Binder design against a GIY-YIG domain-containing protein

The target was a GIY-YIG domain-containing protein from Candidatus Omnitrophica bacterium CG1_02_49_16.

Target sequence: MAAQSRGYVYLLRSLKDKNFYLGWAVDLERRLDAHNKGLNPSTKARRPFEIVSYEACSSPKLAKDRERRLKHNPNMLSCLKKRALLCTSMPVGRKEAVG

Starting minibinder: QFKFFIHFEDKKSAFKAIEQIEDEVKKISPNFIISANQIGENLFEVRVILLDSSGKVILEQYIPKELLEKKMKKGTFSVEFLLQ

The predicted pose of the binder on its target:
Amino acid sequence: MAAQSRGYVYLLRSLKDKNFYLGWAVDLERRLDAHNKGLNPSTKARRPFEIVSYEACSSPKLAKDRERRLKHNPNMLSCLKKRALLCTSMPVGRKEAVG
Amino acid sequence: QFKFFIHFEDKKSAFKAIEQIEDEVKKISPNFIISANQIGENLFEVRVILLDSSGKVILEQYIPKELLEKKMKKGTFSVEFLLQ
């Protein structure tokens, strides 16, 4: 049953340096909290982080494999980052024109 | 290819809505990836990818509209569909 074991590939953006961090975890919220509490040496100096993208995968193995492919495929990773940078784009229907 | 957008007051609400999507998608296929990308302050773009048992993509984006509307009744979000 997929509901008993899931994995997540996640992309964080540092609010300090504006650069990204890619990782995977079985508990996304706990992992994000750990990064922001400084419990990960690779990200401690770059806090705080916000999650800007993630992939919920039906198994931890799929998530781990997916994260590996993203790390070793610059074109795929760049595409994911481009989508995340749309955070500065307009929300749909933001104009005041109204009925 | 289908994309849809989820508007939320906070990310915890967004994560819960996506978990509901996961619960419905697993009924269609035991192998899937659901990609969520923040594209605005309170806006996620969501894609659903279904896979076969060997890990090959069967259908990148498919969720019936009625299924989403029926299962995602929350006062803090809405769903939009765009064709590509």

Every structure and binding effect described here was computed, and none was measured.

1. The starting binder was the first template, and the first change was Gln38Lys, in its second strand. Gln38 paired backbones with target Val52 and lay against Val52 and Cys87. Predicted binding after Gln38Lys was about the same. The lysine formed a salt bridge with target Glu50 but left Cys87, and binder Lys11 lost its hydrogen bond to target Ile51. These effects may have cancelled, and the change was not kept.

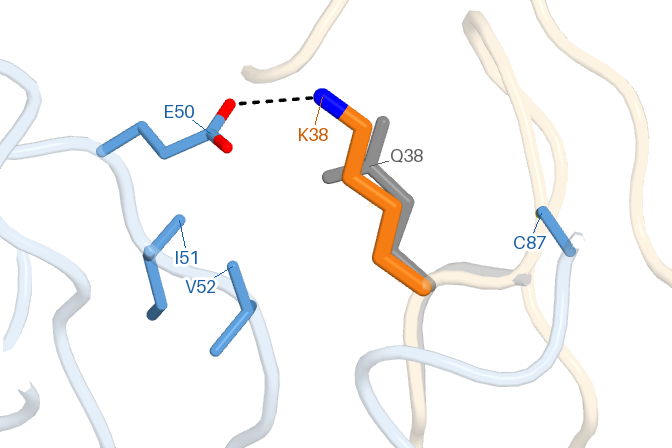
Gln38Lys, with the old side chain in gray, the new one in orange, and target Glu50, Ile51, Val52 and Cys87 in blue. Only one of the repeated predictions is pictured each time, with dashes for its possible hydrogen bonds; the discussion ignores those that don't recur across predictions.

2. Ile33Val shortened a second-strand side chain that rested on target Glu55, Cys57, Leu62 and Arg66. All told, the variant was predicted to bind about as well as the template, which was retained. Valine packed only against Glu55, suggesting that the other contacts were dispensable while the residue remained hydrophobic and beta-branched, a shape that suits strands.

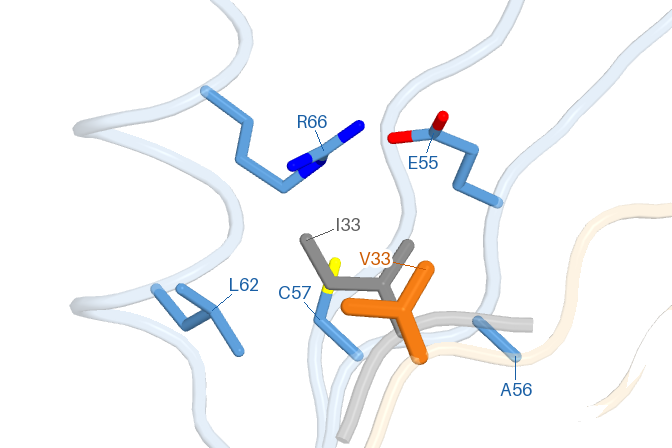
Ile33Val beside target Glu55, Cys57, Leu62 and Arg66.

3. Ile33Leu + Ala36Ile + Asn37Val altered the same strand. Besides the Ile33 contacts, Ala36 had backbone hydrogen bonds to target Ser53 and Tyr54, and Asn37 bonded to target Ser53 and touched Arg83. The variant's predicted affinity decreased relative to the template. No reliable binding arrangement emerged, so the loss could not be traced to one change.

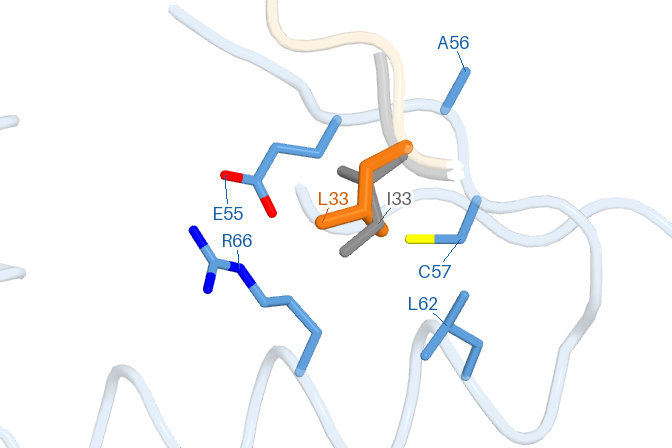
Ile33Leu with target Glu55, Cys57, Leu62 and Arg66.

4. Gly40Lys added a long, charged side chain where the second strand grazed target Cys87. The computed verdict was neutral. Lysine also only brushed Cys87 and apparently found no partner for its charge, so the template kept glycine.

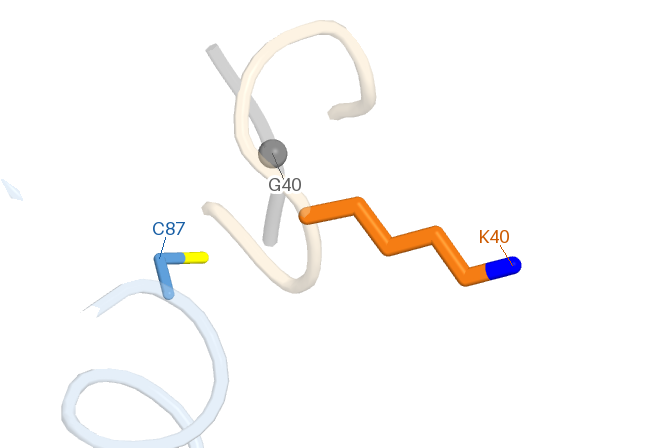
Gly40Lys near target Cys87.

5. Phe15Tyr + Ile34Leu changed the first helix and second strand. Phe15 lay against target Glu29, Ile51 and Tyr54, while Ile34 paired backbones with target Ala56. With both introduced, predicted affinity fell. The complex could not be modelled with confidence, leaving either the added hydroxyl or the lost beta branch as a possible cause.

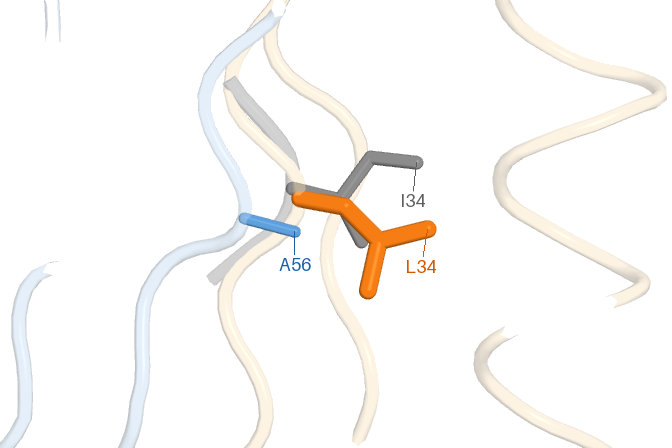
Ile34Leu beside target Ala56.

6. Ile33Ser put a small polar residue where isoleucine met target Glu55, Cys57, Leu62 and Arg66. The binder's predicted hold loosened, and its placement became uncertain. Since valine had been tolerated, serine probably offered too little nonpolar surface or too little support for the strand.

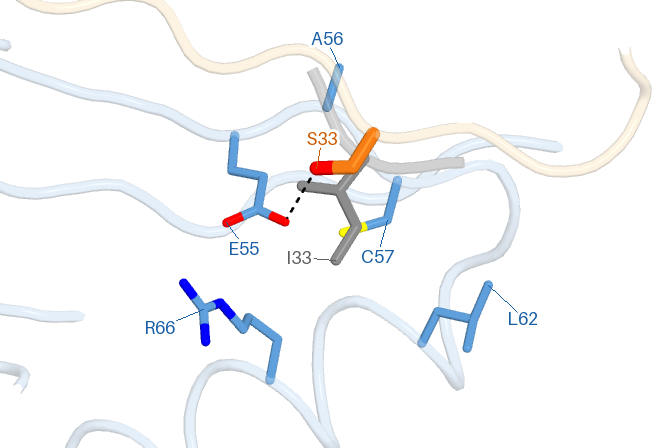
Ile33Ser with target Glu55, Cys57, Leu62 and Arg66.

7. Phe32Ile replaced a second-strand aromatic residue that touched target Ser58 and made backbone hydrogen bonds to it. Predicted binding after this change was far weaker. There was no dependable structure to inspect, but the result suggested that this position needed a broad ring as well as hydrophobicity.

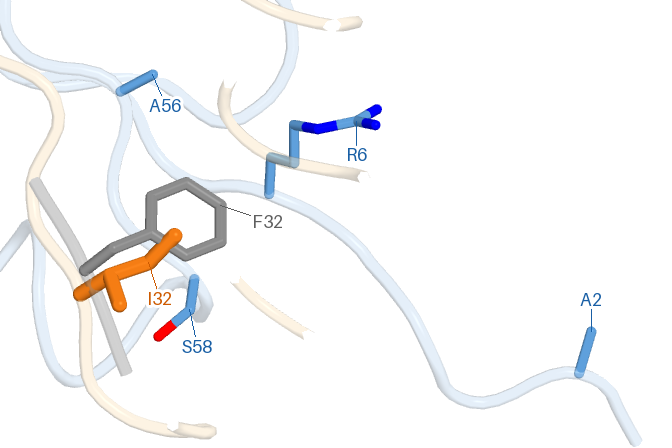
Phe32Ile near target Arg6, Ala56 and Ser58.

8. Ile33Met + Arg47Glu placed a flexible side chain by target Glu55 and Leu62, and reversed a third-strand positive charge near target Arg83. All told, the variant was predicted to bind more weakly. Its position on the target was unresolved. Any relief of charge repulsion may have been outweighed by losing the branched isoleucine, though the changes were not separated.

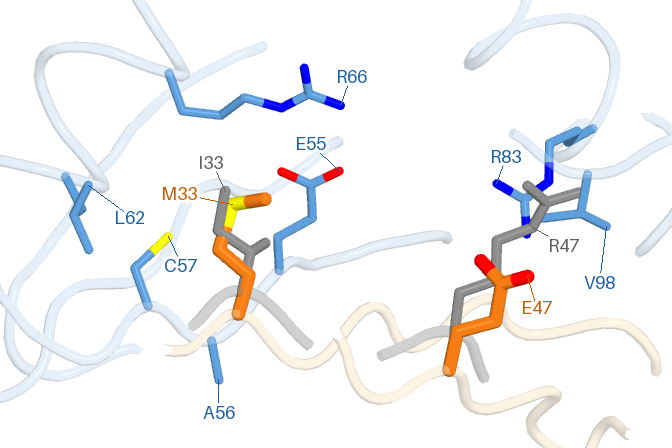
Ile33Met + Arg47Glu with target Glu55, Leu62, Arg66 and Arg83.

9. In Phe32Trp + Phe44Trp + Leu59Asp, only Phe32 had a steady target partner, Ser58; third-strand Phe44 and loop residue Leu59 had none. The variant's predicted affinity increased, and it became the template. Trp32 kept the Ser58 bonds and spread across target Arg6, Ala56 and Cys57, while Trp44 reached target Ile51, Val52 and Tyr54. Asp59 made no lasting contact, and binder Asp23 lost its salt bridge to target Arg6. The larger rings probably helped by covering more surface at both ends of the paired strands.

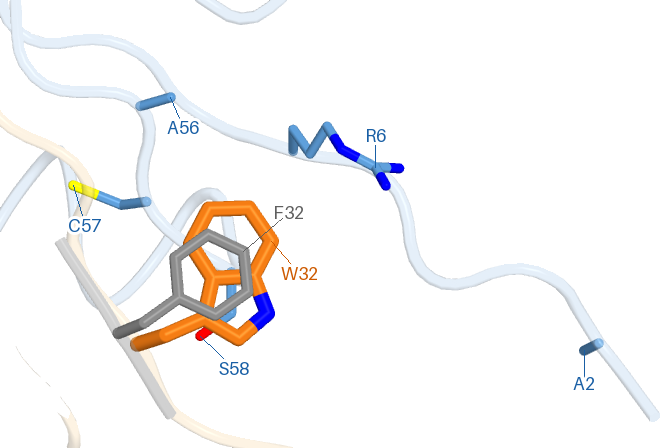
Phe32Trp beside target Arg6, Ala56, Cys57 and Ser58.

10. Glu22Phe + Asn31Ser + Ile39Val replaced a first-helix glutamate salt-bridged to target Arg6, plus two second-strand residues that only skimmed the target. The computed verdict was a loss. Phe22 lay against Arg6 without balancing its charge, the other two stayed peripheral, and binder Lys11 came off target Ile51. The missing salt bridge was a plausible cause, although it was not isolated.

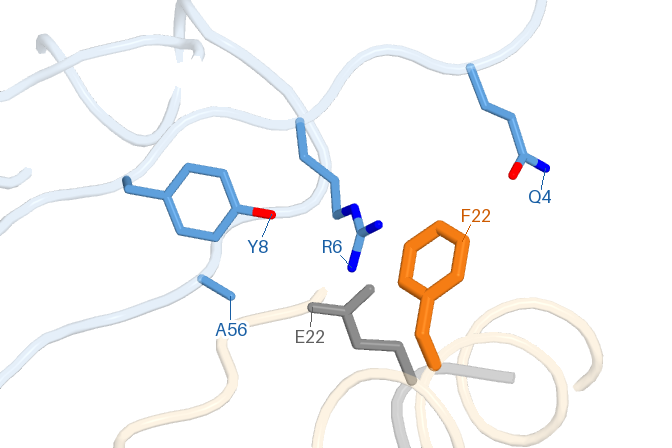
Glu22Phe near target Arg6, Tyr8 and Ala56.

11. Lys3Arg + Ala14Leu + Gln38Lys combined two positions without steady target contacts, in the first strand and first helix, with the glutamine beside target Val52. With these introduced, predicted affinity rose, and all three entered the template. Lys38 formed a salt bridge with target Glu50, Leu14 grazed target Tyr54, and binder Trp44 gained contact with target Ser53; Arg3 found no partner. Gln38Lys alone had been neutral, so the gain presumably depended on its companions or on the newer template.

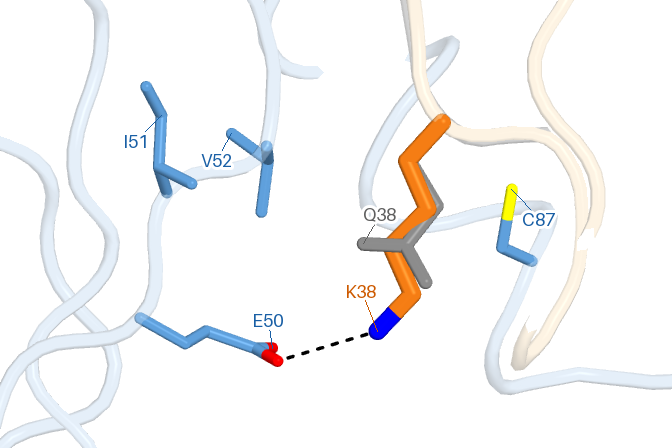
Gln38Lys with target Glu50, Ile51, Val52 and Cys87.

12. Ile33Trp + Ile34Tyr + Trp44Ile enlarged the strand residues at target Glu55 and Ala56 and removed the ring covering target Ile51 through Tyr54. The predicted hold loosened greatly. The binder shifted, Trp33 missed target Leu62, and Ile44 made no steady contact. Tyr34 gained packing and a hydrogen bond at target Tyr54, apparently too little to offset the lost ring and the altered fit.

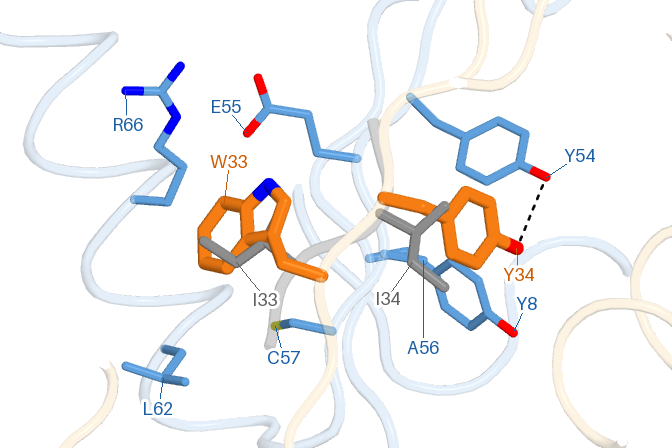
Ile33Trp + Ile34Tyr beside target Tyr54, Glu55, Ala56, Leu62 and Arg66.

13. Pro30Val + Ile33Asn changed a loop proline whose backbone bonded to target Ser58, and the isoleucine lying between target Glu55 and Leu62. Predicted binding afterwards was weaker. Val30 lost the hydrogen bond, Asn33 only brushed target Ala56 and Cys57, and binder Leu51 left target Leu62. As with serine, a polar residue at 33 seemed a poor match, though the proline change may have contributed.

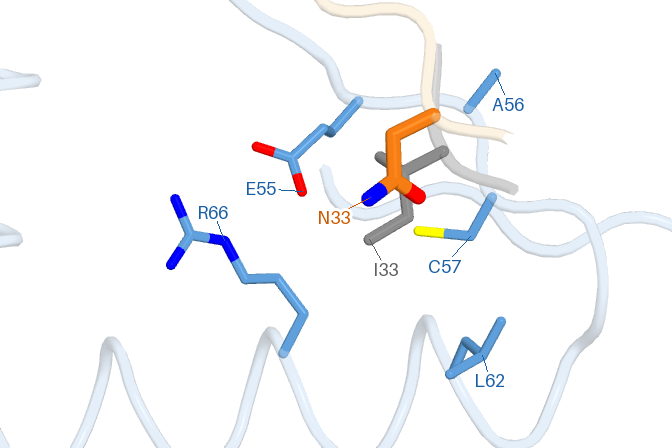
Ile33Asn with target Glu55, Ala56, Cys57 and Leu62.

14. Ile34Tyr + Lys38Leu + Leu51Ile altered the backbone partner of target Ala56, the lysine bridged to target Glu50, and a third-strand leucine touching target Leu62. All told, the variant was predicted to bind far more weakly. Leucine could not supply the salt bridge, but without a trustworthy model of the complex, each change's share remained unknown.

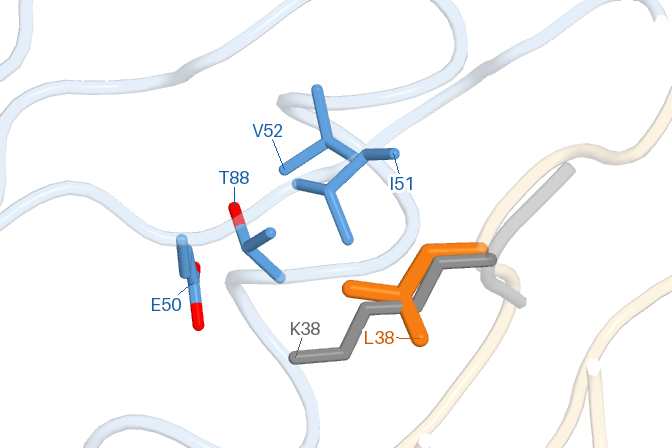
Lys38Leu near target Glu50, Ile51, Val52 and Thr88.

15. Ser35Arg + Lys38Gln + Trp44Val changed a second-strand serine lightly touching target Tyr54 and Glu55, the partner of target Glu50, and the ring over target Ile51 through Tyr54. The variant's predicted affinity decreased sharply. Arg35 formed a salt bridge with Glu55 but sat near the target's positive Arg66 and Arg83. Gln38 lost the Glu50 bridge, and Val44 had no steady contact. Repulsion and lost contacts probably outweighed the new charge pairing.

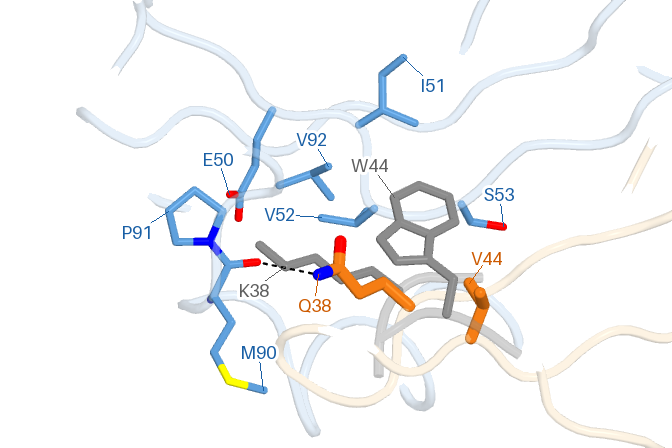
Lys38Gln + Trp44Val with target Glu50, Ile51, Val52 and Ser53.

16. Trp32Phe + Trp44Phe restored the original rings where tryptophans covered the target around Ser58 and Val52. The computed verdict was a loss. Phe32 gave up target Ala56 and Cys57, and Phe44 gave up target Ser53. Because binder Asp59 remained, this supported a benefit from the tryptophans as a pair, without showing which mattered more.

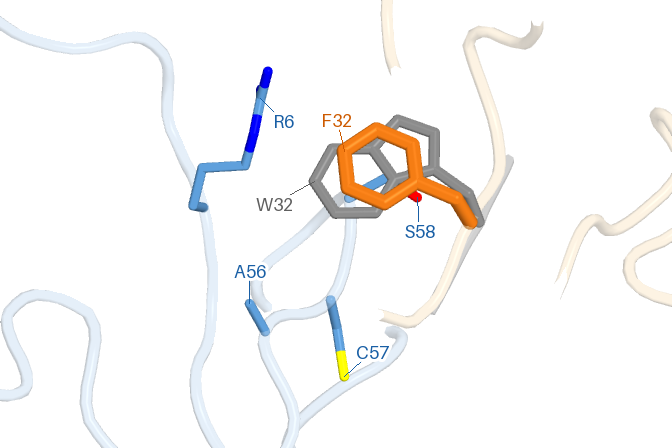
Trp32Phe beside target Arg6, Ala56, Cys57 and Ser58.

17. Ile33Asp put a negative charge where isoleucine touched target Glu55, Cys57, Leu62 and Arg66. With it introduced, predicted affinity fell steeply. Asp33 lost that packing and sat near the negative Glu55, the binder moved, and its Trp32 lost backbone pairing with target Ser58. Charge repulsion likely compounded the loss of a hydrophobic strand residue.

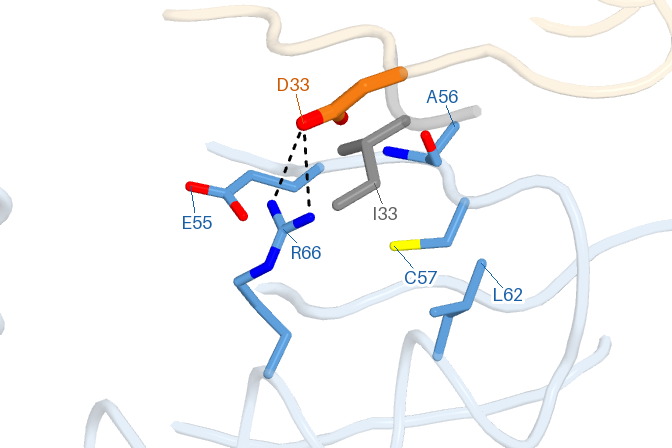
Ile33Asp with target Glu55, Cys57, Leu62 and Arg66.

18. Gly40Lys + Leu83Lys changed the glycine grazing target Cys87 and a fourth-strand leucine with no steady target contact. The predicted hold tightened, and both lysines entered the template. The binder shifted, yet Lys40 still only grazed Cys87 and Lys83 had no partner, so direct contacts did not explain the gain. Gly40Lys alone had been neutral, but on a different template.

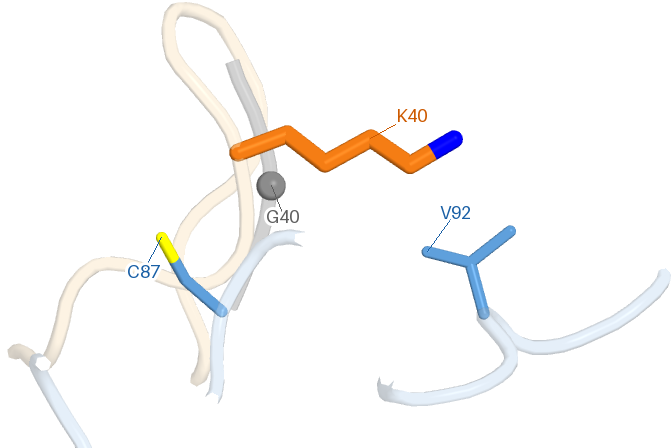
Gly40Lys near target Cys87 and Val92.

19. Leu67Phe changed a second-helix residue that had no lasting contact with the target. Predicted binding after Leu67Phe was stronger, and the change was kept. Phe67 also stayed off the interface, and binder Ala36 lost a backbone hydrogen bond to target Ser53. The contacts offered no explanation, though better packing within the binder was one possibility.

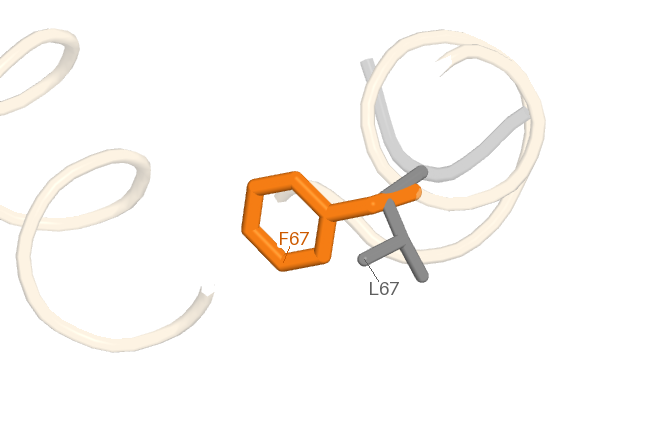
Leu67Phe, with no target residue close enough to be drawn.

That last design was the best overall, with a confidently modelled interface and far better predicted binding than the start. It carried Lys3Arg + Ala14Leu + Phe32Trp + Gln38Lys + Gly40Lys + Phe44Trp + Leu59Asp + Leu67Phe + Leu83Lys.

Final sequence: QFRFFIHFEDKKSLFKAIEQIEDEVKKISPNWIISANKIKENLWEVRVILLDSSGKVIDEQYIPKEFLEKKMKKGTFSVEFLKQ

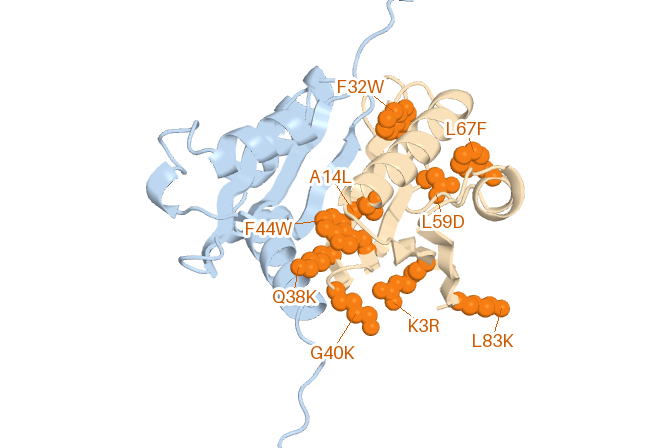
The final complex, with the target in pale blue, the binder in pale orange, and side chains that differ from the start as orange spheres.

The predictions favored a binder strand that paired through positions 32, 34, 36 and 38 with the backbone of target Ser58, Ala56, Tyr54 and Val52. They favored large aromatic rings at both ends of this pairing, with tryptophans at binder 32 and 44, and a beta-branched hydrophobic residue, isoleucine or valine, at 33. The best design also kept Phe15 and Ile18 against target Tyr54 and Leu51 against target Leu62. Opposite charges flanked this core: binder Glu22 met target Arg6, and binder Lys38 met target Glu50, although that lysine gave no gain alone.

The predictions disfavored small polar and especially acidic residues at binder 33, and isoleucine in place of the ring at 32. Designs that shrank Trp44 or replaced Ile34, Glu22 or Lys38 also fared worse, though always with other changes present. Some predicted gains came without new contacts from the changed residues, so positions outside the interface also deserved attention.